Researcher: The target is RNA pyrophosphohydrolase from Actinomycetes.

Target sequence: MSLHSVSVAGVVVREDGRVLVIRRADNGAWEAPGGVLELDEQPEAGACREVLEETGLQVEAVRLTGVYKNMARGVVALVFLCRPVGGEERTSSESVEVRWFTRSEIESHMTEAYAVRVLDALDLEAPPVRTHDGRRLLREPTASGSGIAS

Starting minibinder sequence: LPEAIKNDPYLARVAYDYLESGGDSDSYHVLAHAQKKMGVDRVARILGLPEVLSEEQKARIRAVVA

Predicted complex (target, then binder):
Amino acid sequence: MSLHSVSVAGVVVREDGRVLVIRRADNGAWEAPGGVLELDEQPEAGACREVLEETGLQVEAVRLTGVYKNMARGVVALVFLCRPVGGEERTSSESVEVRWFTRSEIESHMTEAYAVRVLDALDLEAPPVRTHDGRRLLREPTASGSGIAS
Amino acid sequence: LPEAIKNDPYLARVAYDYLESGGDSDSYHVLAHAQKKMGVDRVARILGLPEVLSEEQKARIRAVVA
Repeated sequence: MSLHSVSVAGVVVREDGRVLVIRRADNGAWEAPGGVLELDEQPEAGACREVLEETGLQVEAVRLTGVYKNMARGVVALVFLCRPVGGEERTSSESVEVRWFTRSEIESHMTEAYAVRVLDALDLEAPPVRTHDGRRLLREPTASGSGIAS
Repeated sequence: LPEAIKNDPYLARVAYDYLESGGDSDSYHVLAHAQKKMGVDRVARILGLPEVLSEEQKARIRAVVA
């Protein structure tokens, strides 16, 4: 029997357009705050909880900005645009650094698979559904019988 | 092999996925979540070994998850 994990992440955008990122304690990689959605928790609440736990910031979820399936690992991530509403920045046991990246810093410091979900939140009005292998986007299969090549 | 991995096929699978991926974000968060479910001290000590696993250790993990 195969099971998926559901993850949630917050793309927290500051008034100057910069995006909240954390540096992972295990390997120093930069990513948007996020983690596994708990069974008893609404997706938006999970995204806000992960932001609070990892960065100390209180945020509100504005809208869903994309769905991303890691085809190599069976993880489906729900990503939400968020805005800060309170709290104070701090590190956590899972995040050794908290920063606000420009778009250019997102593109240069993050692997394609994880950078694209941040850029989608900044750039797109409708949430895409994308697949990836943990490093790069994969070609999108057709949805609802229509074909779209990338 | 760490004893927790031998006795928990799910933990073995998520640990293997994390190691094979080179620490991709999705695999990390699934592993971190599994660690929380099992208690931080015990699982954290087991996972402190991942950055220096021999090919033999990786093969043993693969065998457990197969």

Modeller: All the structures and binding outcomes discussed here are computed predictions, not measurements.

Researcher: What does Y28L do to the starting binder, our first baseline?

Modeller: Computed binding goes down. Y28, in the binder's helix 3, rests against target R24 and D26, and with leucine there the binder has no reliable placement. A flat aromatic ring probably suits the surface beside that arginine better than a shorter, branched side chain.

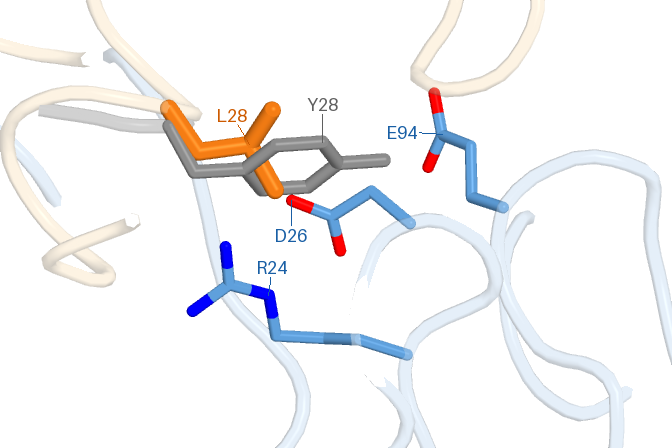
Y28L near target R24, D26 and E94, with the old side chain gray, the new one orange and target residues blue. These views use one predicted model apiece and draw its polar contacts as dashes; the description keeps to bonds found in a majority of the models.

Researcher: How does D17Y+H29L fare?

Modeller: It scores far below the baseline. D17, in binder helix 2, forms a salt bridge with target R73, while H29, in helix 3, hydrogen-bonds to target E31 and the backbone of G34. Tyrosine lacks the charge and leucine the polar atoms for these roles. No clear complex emerges, and either swap could be responsible.

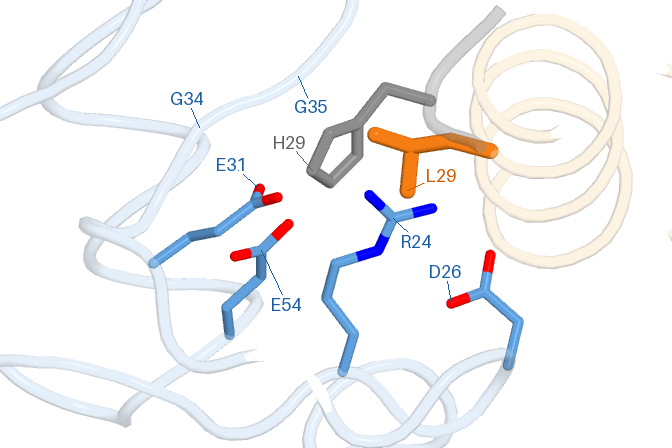
H29L with target E31, G34 and G35.

Researcher: What about D24E+S25E?

Modeller: The pair is predicted to weaken binding greatly. Binder loop residue D24 hydrogen-bonds to target Y114, and S25, at the start of helix 3, touches that tyrosine and hydrogen-bonds to target E31. The glutamates cannot be placed with confidence, so the contacts leave the cause open.

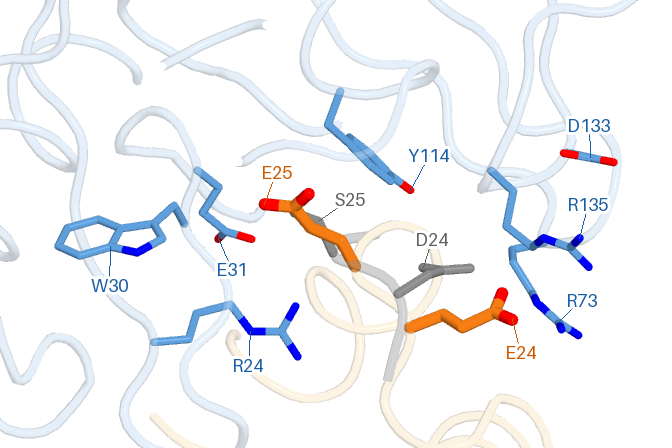
D24E+S25E laid onto the baseline pose, near target E31, R73 and Y114.

Researcher: And S25F?

Modeller: Computed binding drops sharply, and the binder's position becomes uncertain. Phenylalanine removes the serine's hydroxyl and brings a rigid, hydrophobic ring to the space by target E31 and Y114. That partly charged spot may be unable to accommodate an aromatic ring.

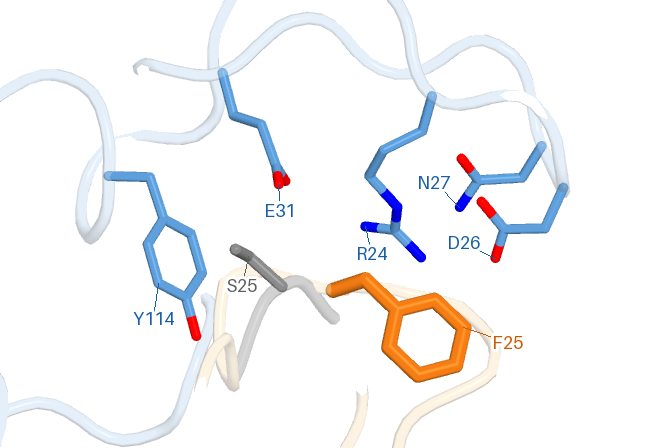
S25F laid onto the baseline pose, near target R24, E31 and Y114.

Researcher: What happens with E20I+H29S?

Modeller: This design scores below the baseline. Isoleucine cannot keep the salt bridge from E20, in binder helix 2, to target R73. Serine is probably too short to span target E31 and G34 as histidine does. There is no dependable bound structure, and the two effects cannot be separated.

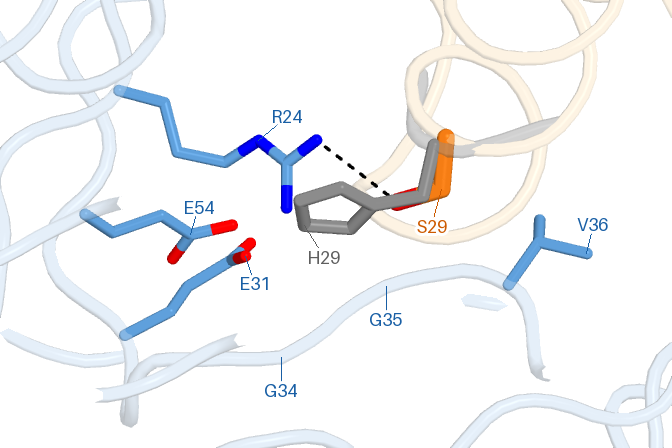
H29S beside target E31, G34 and G35.

Researcher: What does D24E do alone?

Modeller: It is predicted to be tolerated, with binding about unchanged. The longer acid keeps the hydrogen bond to target Y114, adds one to N70 and forms a salt bridge with R73. Binder S27 also gains a hydrogen bond to that arginine. Losing the aspartate's packing against Y114 may offset these gains. The baseline keeps D24.

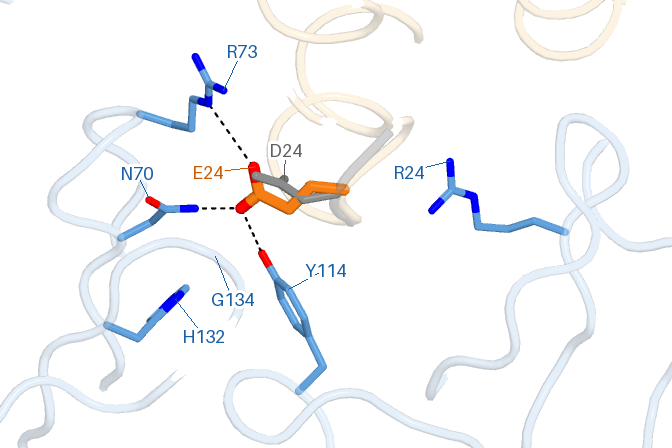
D24E among target N70, R73 and Y114.

Researcher: How about S25D+D26L?

Modeller: That is predicted to be very damaging. The binder's D26, in helix 3, hydrogen-bonds to target N70 and Y114 and nestles against both and V75. Leucine's side chain cannot make those bonds, which may explain why no convincing complex forms, though replacing S25 could also contribute.

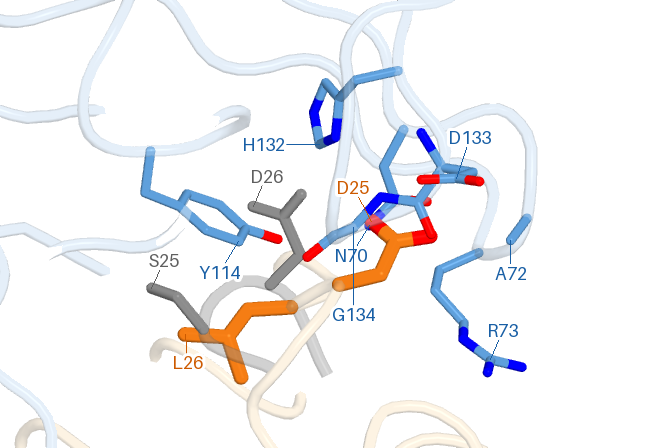
S25D+D26L laid onto the baseline pose, near target N70, R73 and Y114.

Researcher: What comes of S25W+A32I?

Modeller: Computed binding goes far down, with no settled binding mode. Tryptophan puts an even larger ring than phenylalanine where serine meets target E31 and Y114, so crowding is plausible. A32, in binder helix 3, only grazes target E94, and the share owed to isoleucine is unknown.

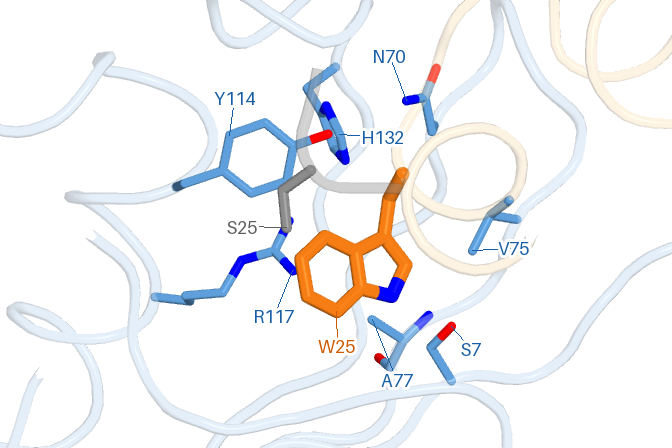
S25W laid onto the baseline pose, near target N70, Y114 and R117.

Researcher: And E20D+Y28E?

Modeller: It scores far below the baseline. The shorter acid at binder position 20 may struggle to reach target R73, while position 28 trades its ring for a negative charge near target D26. Lost packing and repulsion are reasonable guesses, but the modelled complex is too uncertain to confirm them.

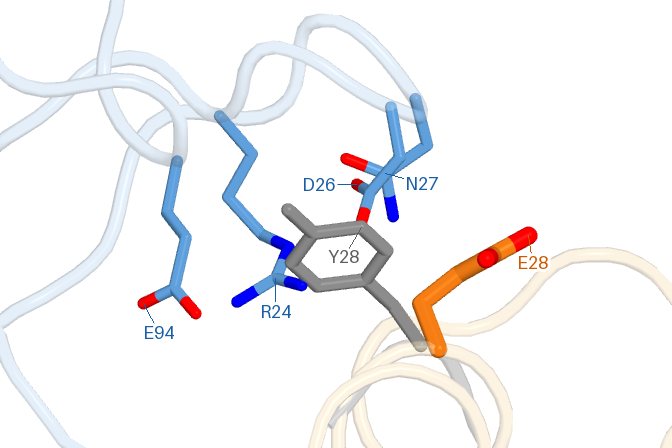
Y28E near target R24, D26 and E94.

Researcher: Where does D26T+H33L land?

Modeller: These swaps are predicted to weaken binding severely, and the binder has no clear placement. Threonine probably cannot reproduce the aspartate's bonds to target N70 and Y114. Further along helix 3, H33 lies against target V36 and hydrogen-bonds to E38, a bond leucine cannot supply. Either loss could matter.

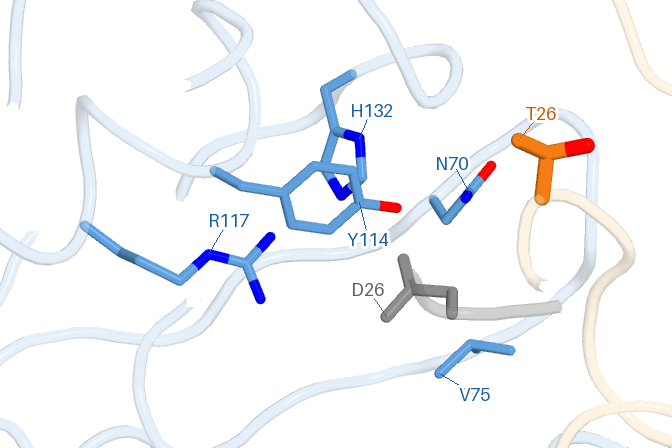
D26T laid onto the baseline pose, near target N70, V75 and Y114.

Researcher: What does S25Y+Y28Q give?

Modeller: Computed binding falls steeply. The design puts another aromatic ring in place of the serine by target E31 and removes the ring that lies on target R24 and D26. Both changes echo earlier losses, but its docking is unreliable and neither can be singled out.

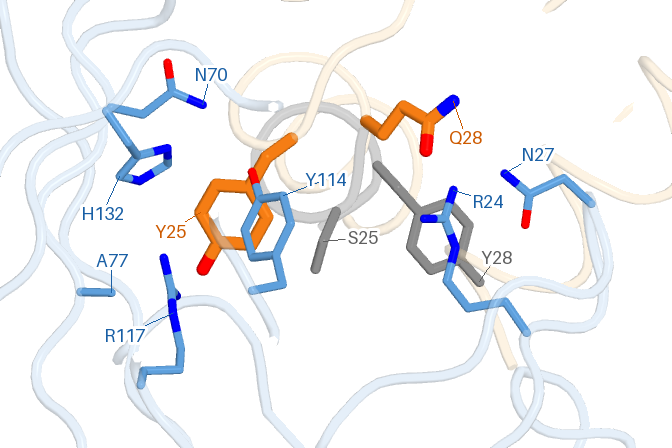
S25Y+Y28Q laid onto the baseline pose, near target R24, N27 and Y114.

Researcher: How does D24T compare?

Modeller: It is predicted to be highly damaging, leaving no trustworthy bound arrangement. Aspartate and glutamate at this loop position both hydrogen-bond to target Y114, near the positive R73. The contrast with neutral, branched threonine suggests that the site favors a carboxylate.

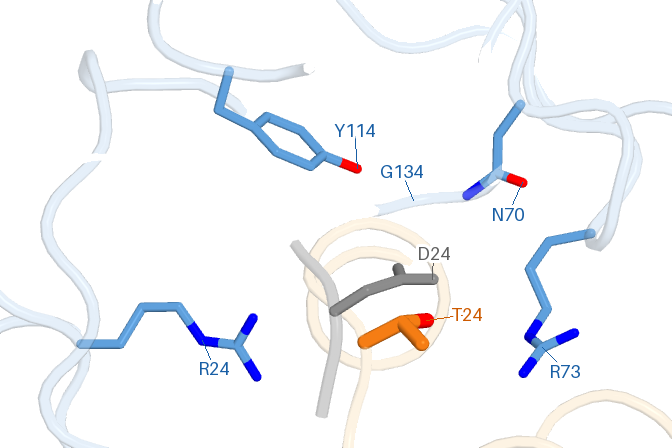
D24T beside target N70, R73 and Y114.

Researcher: What about S25E+P50S?

Modeller: Computed binding goes up, and this becomes the baseline. E25 gives up serine's hydrogen bond but packs against target E31 and Y114, despite the like charge of E31. Elsewhere, binder Y10 gains a hydrogen bond to target S5, H29 packs against target G34, and K36 forms a salt bridge with target E53. Loop position 50 has no lasting target contact before or after.

Added packing may outweigh the repulsion, but neither swap is isolated. S25E also appears in the heavy loss alongside D24E, so its effect seems to depend on its company.

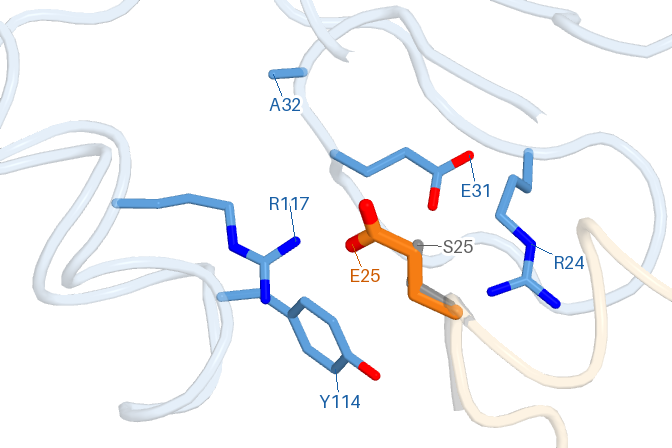
S25E with target E31, Y114 and R117.

Researcher: On that baseline, what does S27T+V30R do?

Modeller: It scores about level, so neither swap is kept. Both helix 3 positions start with only glancing contacts. T27 now leans on target R73, while R30 hydrogen-bonds to that residue's backbone and packs against target V75. Other gains include a salt bridge from binder E20 to R73, but binder Y10 loses its bond to target S5, and binder D26 its backbone bond to target Y114. The changes may simply cancel.

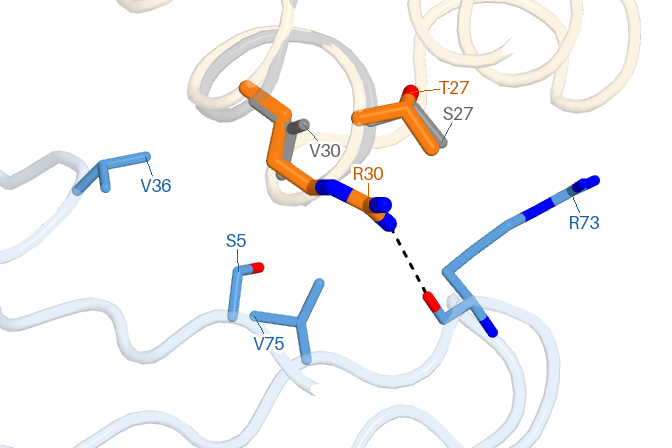
S27T+V30R near target S5, V36, R73 and V75.

Researcher: And V30L?

Modeller: This swap is predicted to strengthen binding, and it joins the baseline. Valine only brushes target S5, V36 and V75, whereas leucine reaches far enough to sit against V75. A better hydrophobic fit probably accounts for the gain, even though binder Y10 loses its hydrogen bond to target S5.

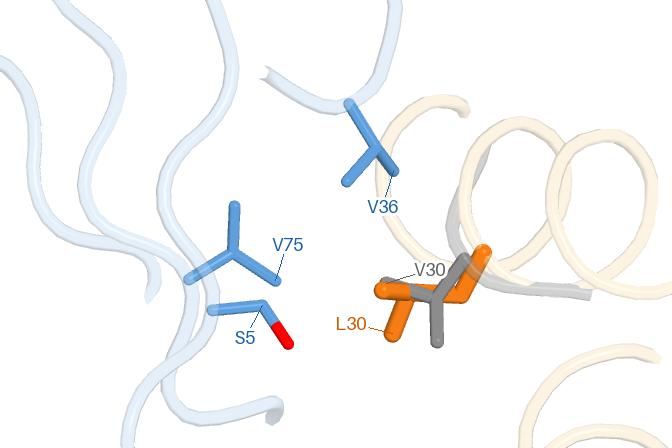
V30L beside target S5, V36 and V75.

Researcher: How does D8E+D17L fare?

Modeller: It scores above the baseline, and both swaps are kept. In the baseline, binder D17 touches target R73 without its original salt bridge. L17 keeps that packing and adds a hydrogen bond through its own backbone. Binder G22 gains a backbone bond to target N27, and binder D24 now packs against R73. Leucine may suit the arginine's hydrocarbon stem. Loop position 8 has no persistent target contact either way, though an indirect contribution remains possible.

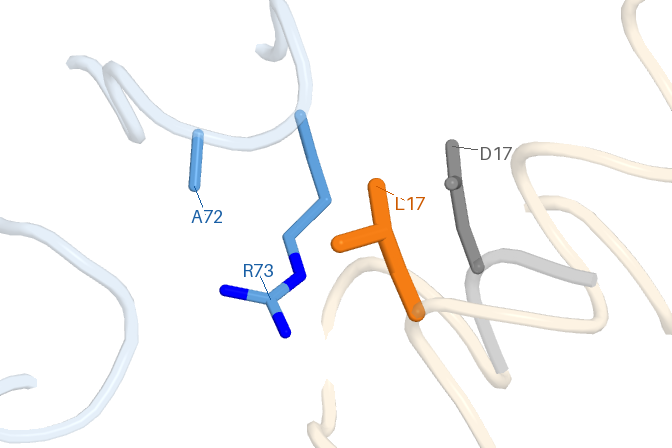
D17L with target A72 and R73.

Researcher: Which design is best overall?

Modeller: The one carrying D8E+D17L+S25E+V30L+P50S. It scores far above the start, and its interface is predicted with confidence.

Its sequence is: LPEAIKNEPYLARVAYLYLESGGDEDSYHLLAHAQKKMGVDRVARILGLSEVLSEEQKARIRAVVA

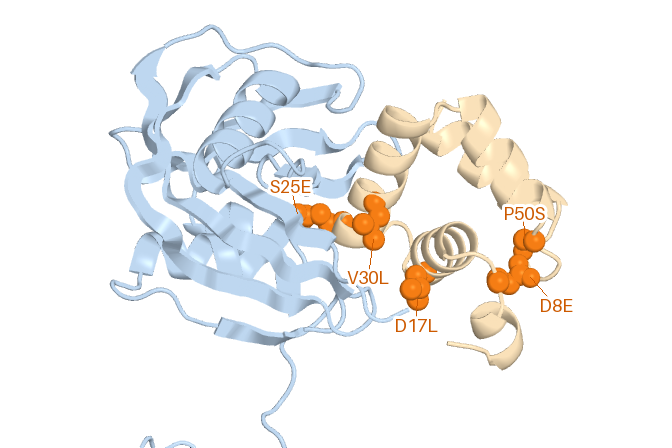
The whole final complex, with the target pale blue, the binder pale orange and side chains that differ from the start as orange spheres.

Researcher: What does this target want from a binder?

Modeller: The predictions favor a largely polar interface built on binder helix 3 and the loop before it. They favor an acid at position 24 and aspartate at 26, facing target Y114, N70 and R73. Tyrosine at 28 covers target R24 and D26, histidine at 29 links target E31 and G34, and histidine at 33 meets target V36 and E38. The evidence for 26, 29 and 33 comes only from paired swaps. Binder G22 and G23 add backbone bonds to target N27.

Leucine is favored at binder position 30, against target V75. Leucine at 17, against target R73, and glutamate at 25, against target E31 and Y114, also belong to improved designs, each with a partner swap.

The predictions argue against aromatic rings at binder position 25, threonine at 24, glutamates at 24 and 25 together, and removing the ring at 28 or the hydrogen-bonding groups at 26, 29 and 33. They also suggest that extra polar contacts alone need not raise computed binding, particularly when existing ones are disturbed.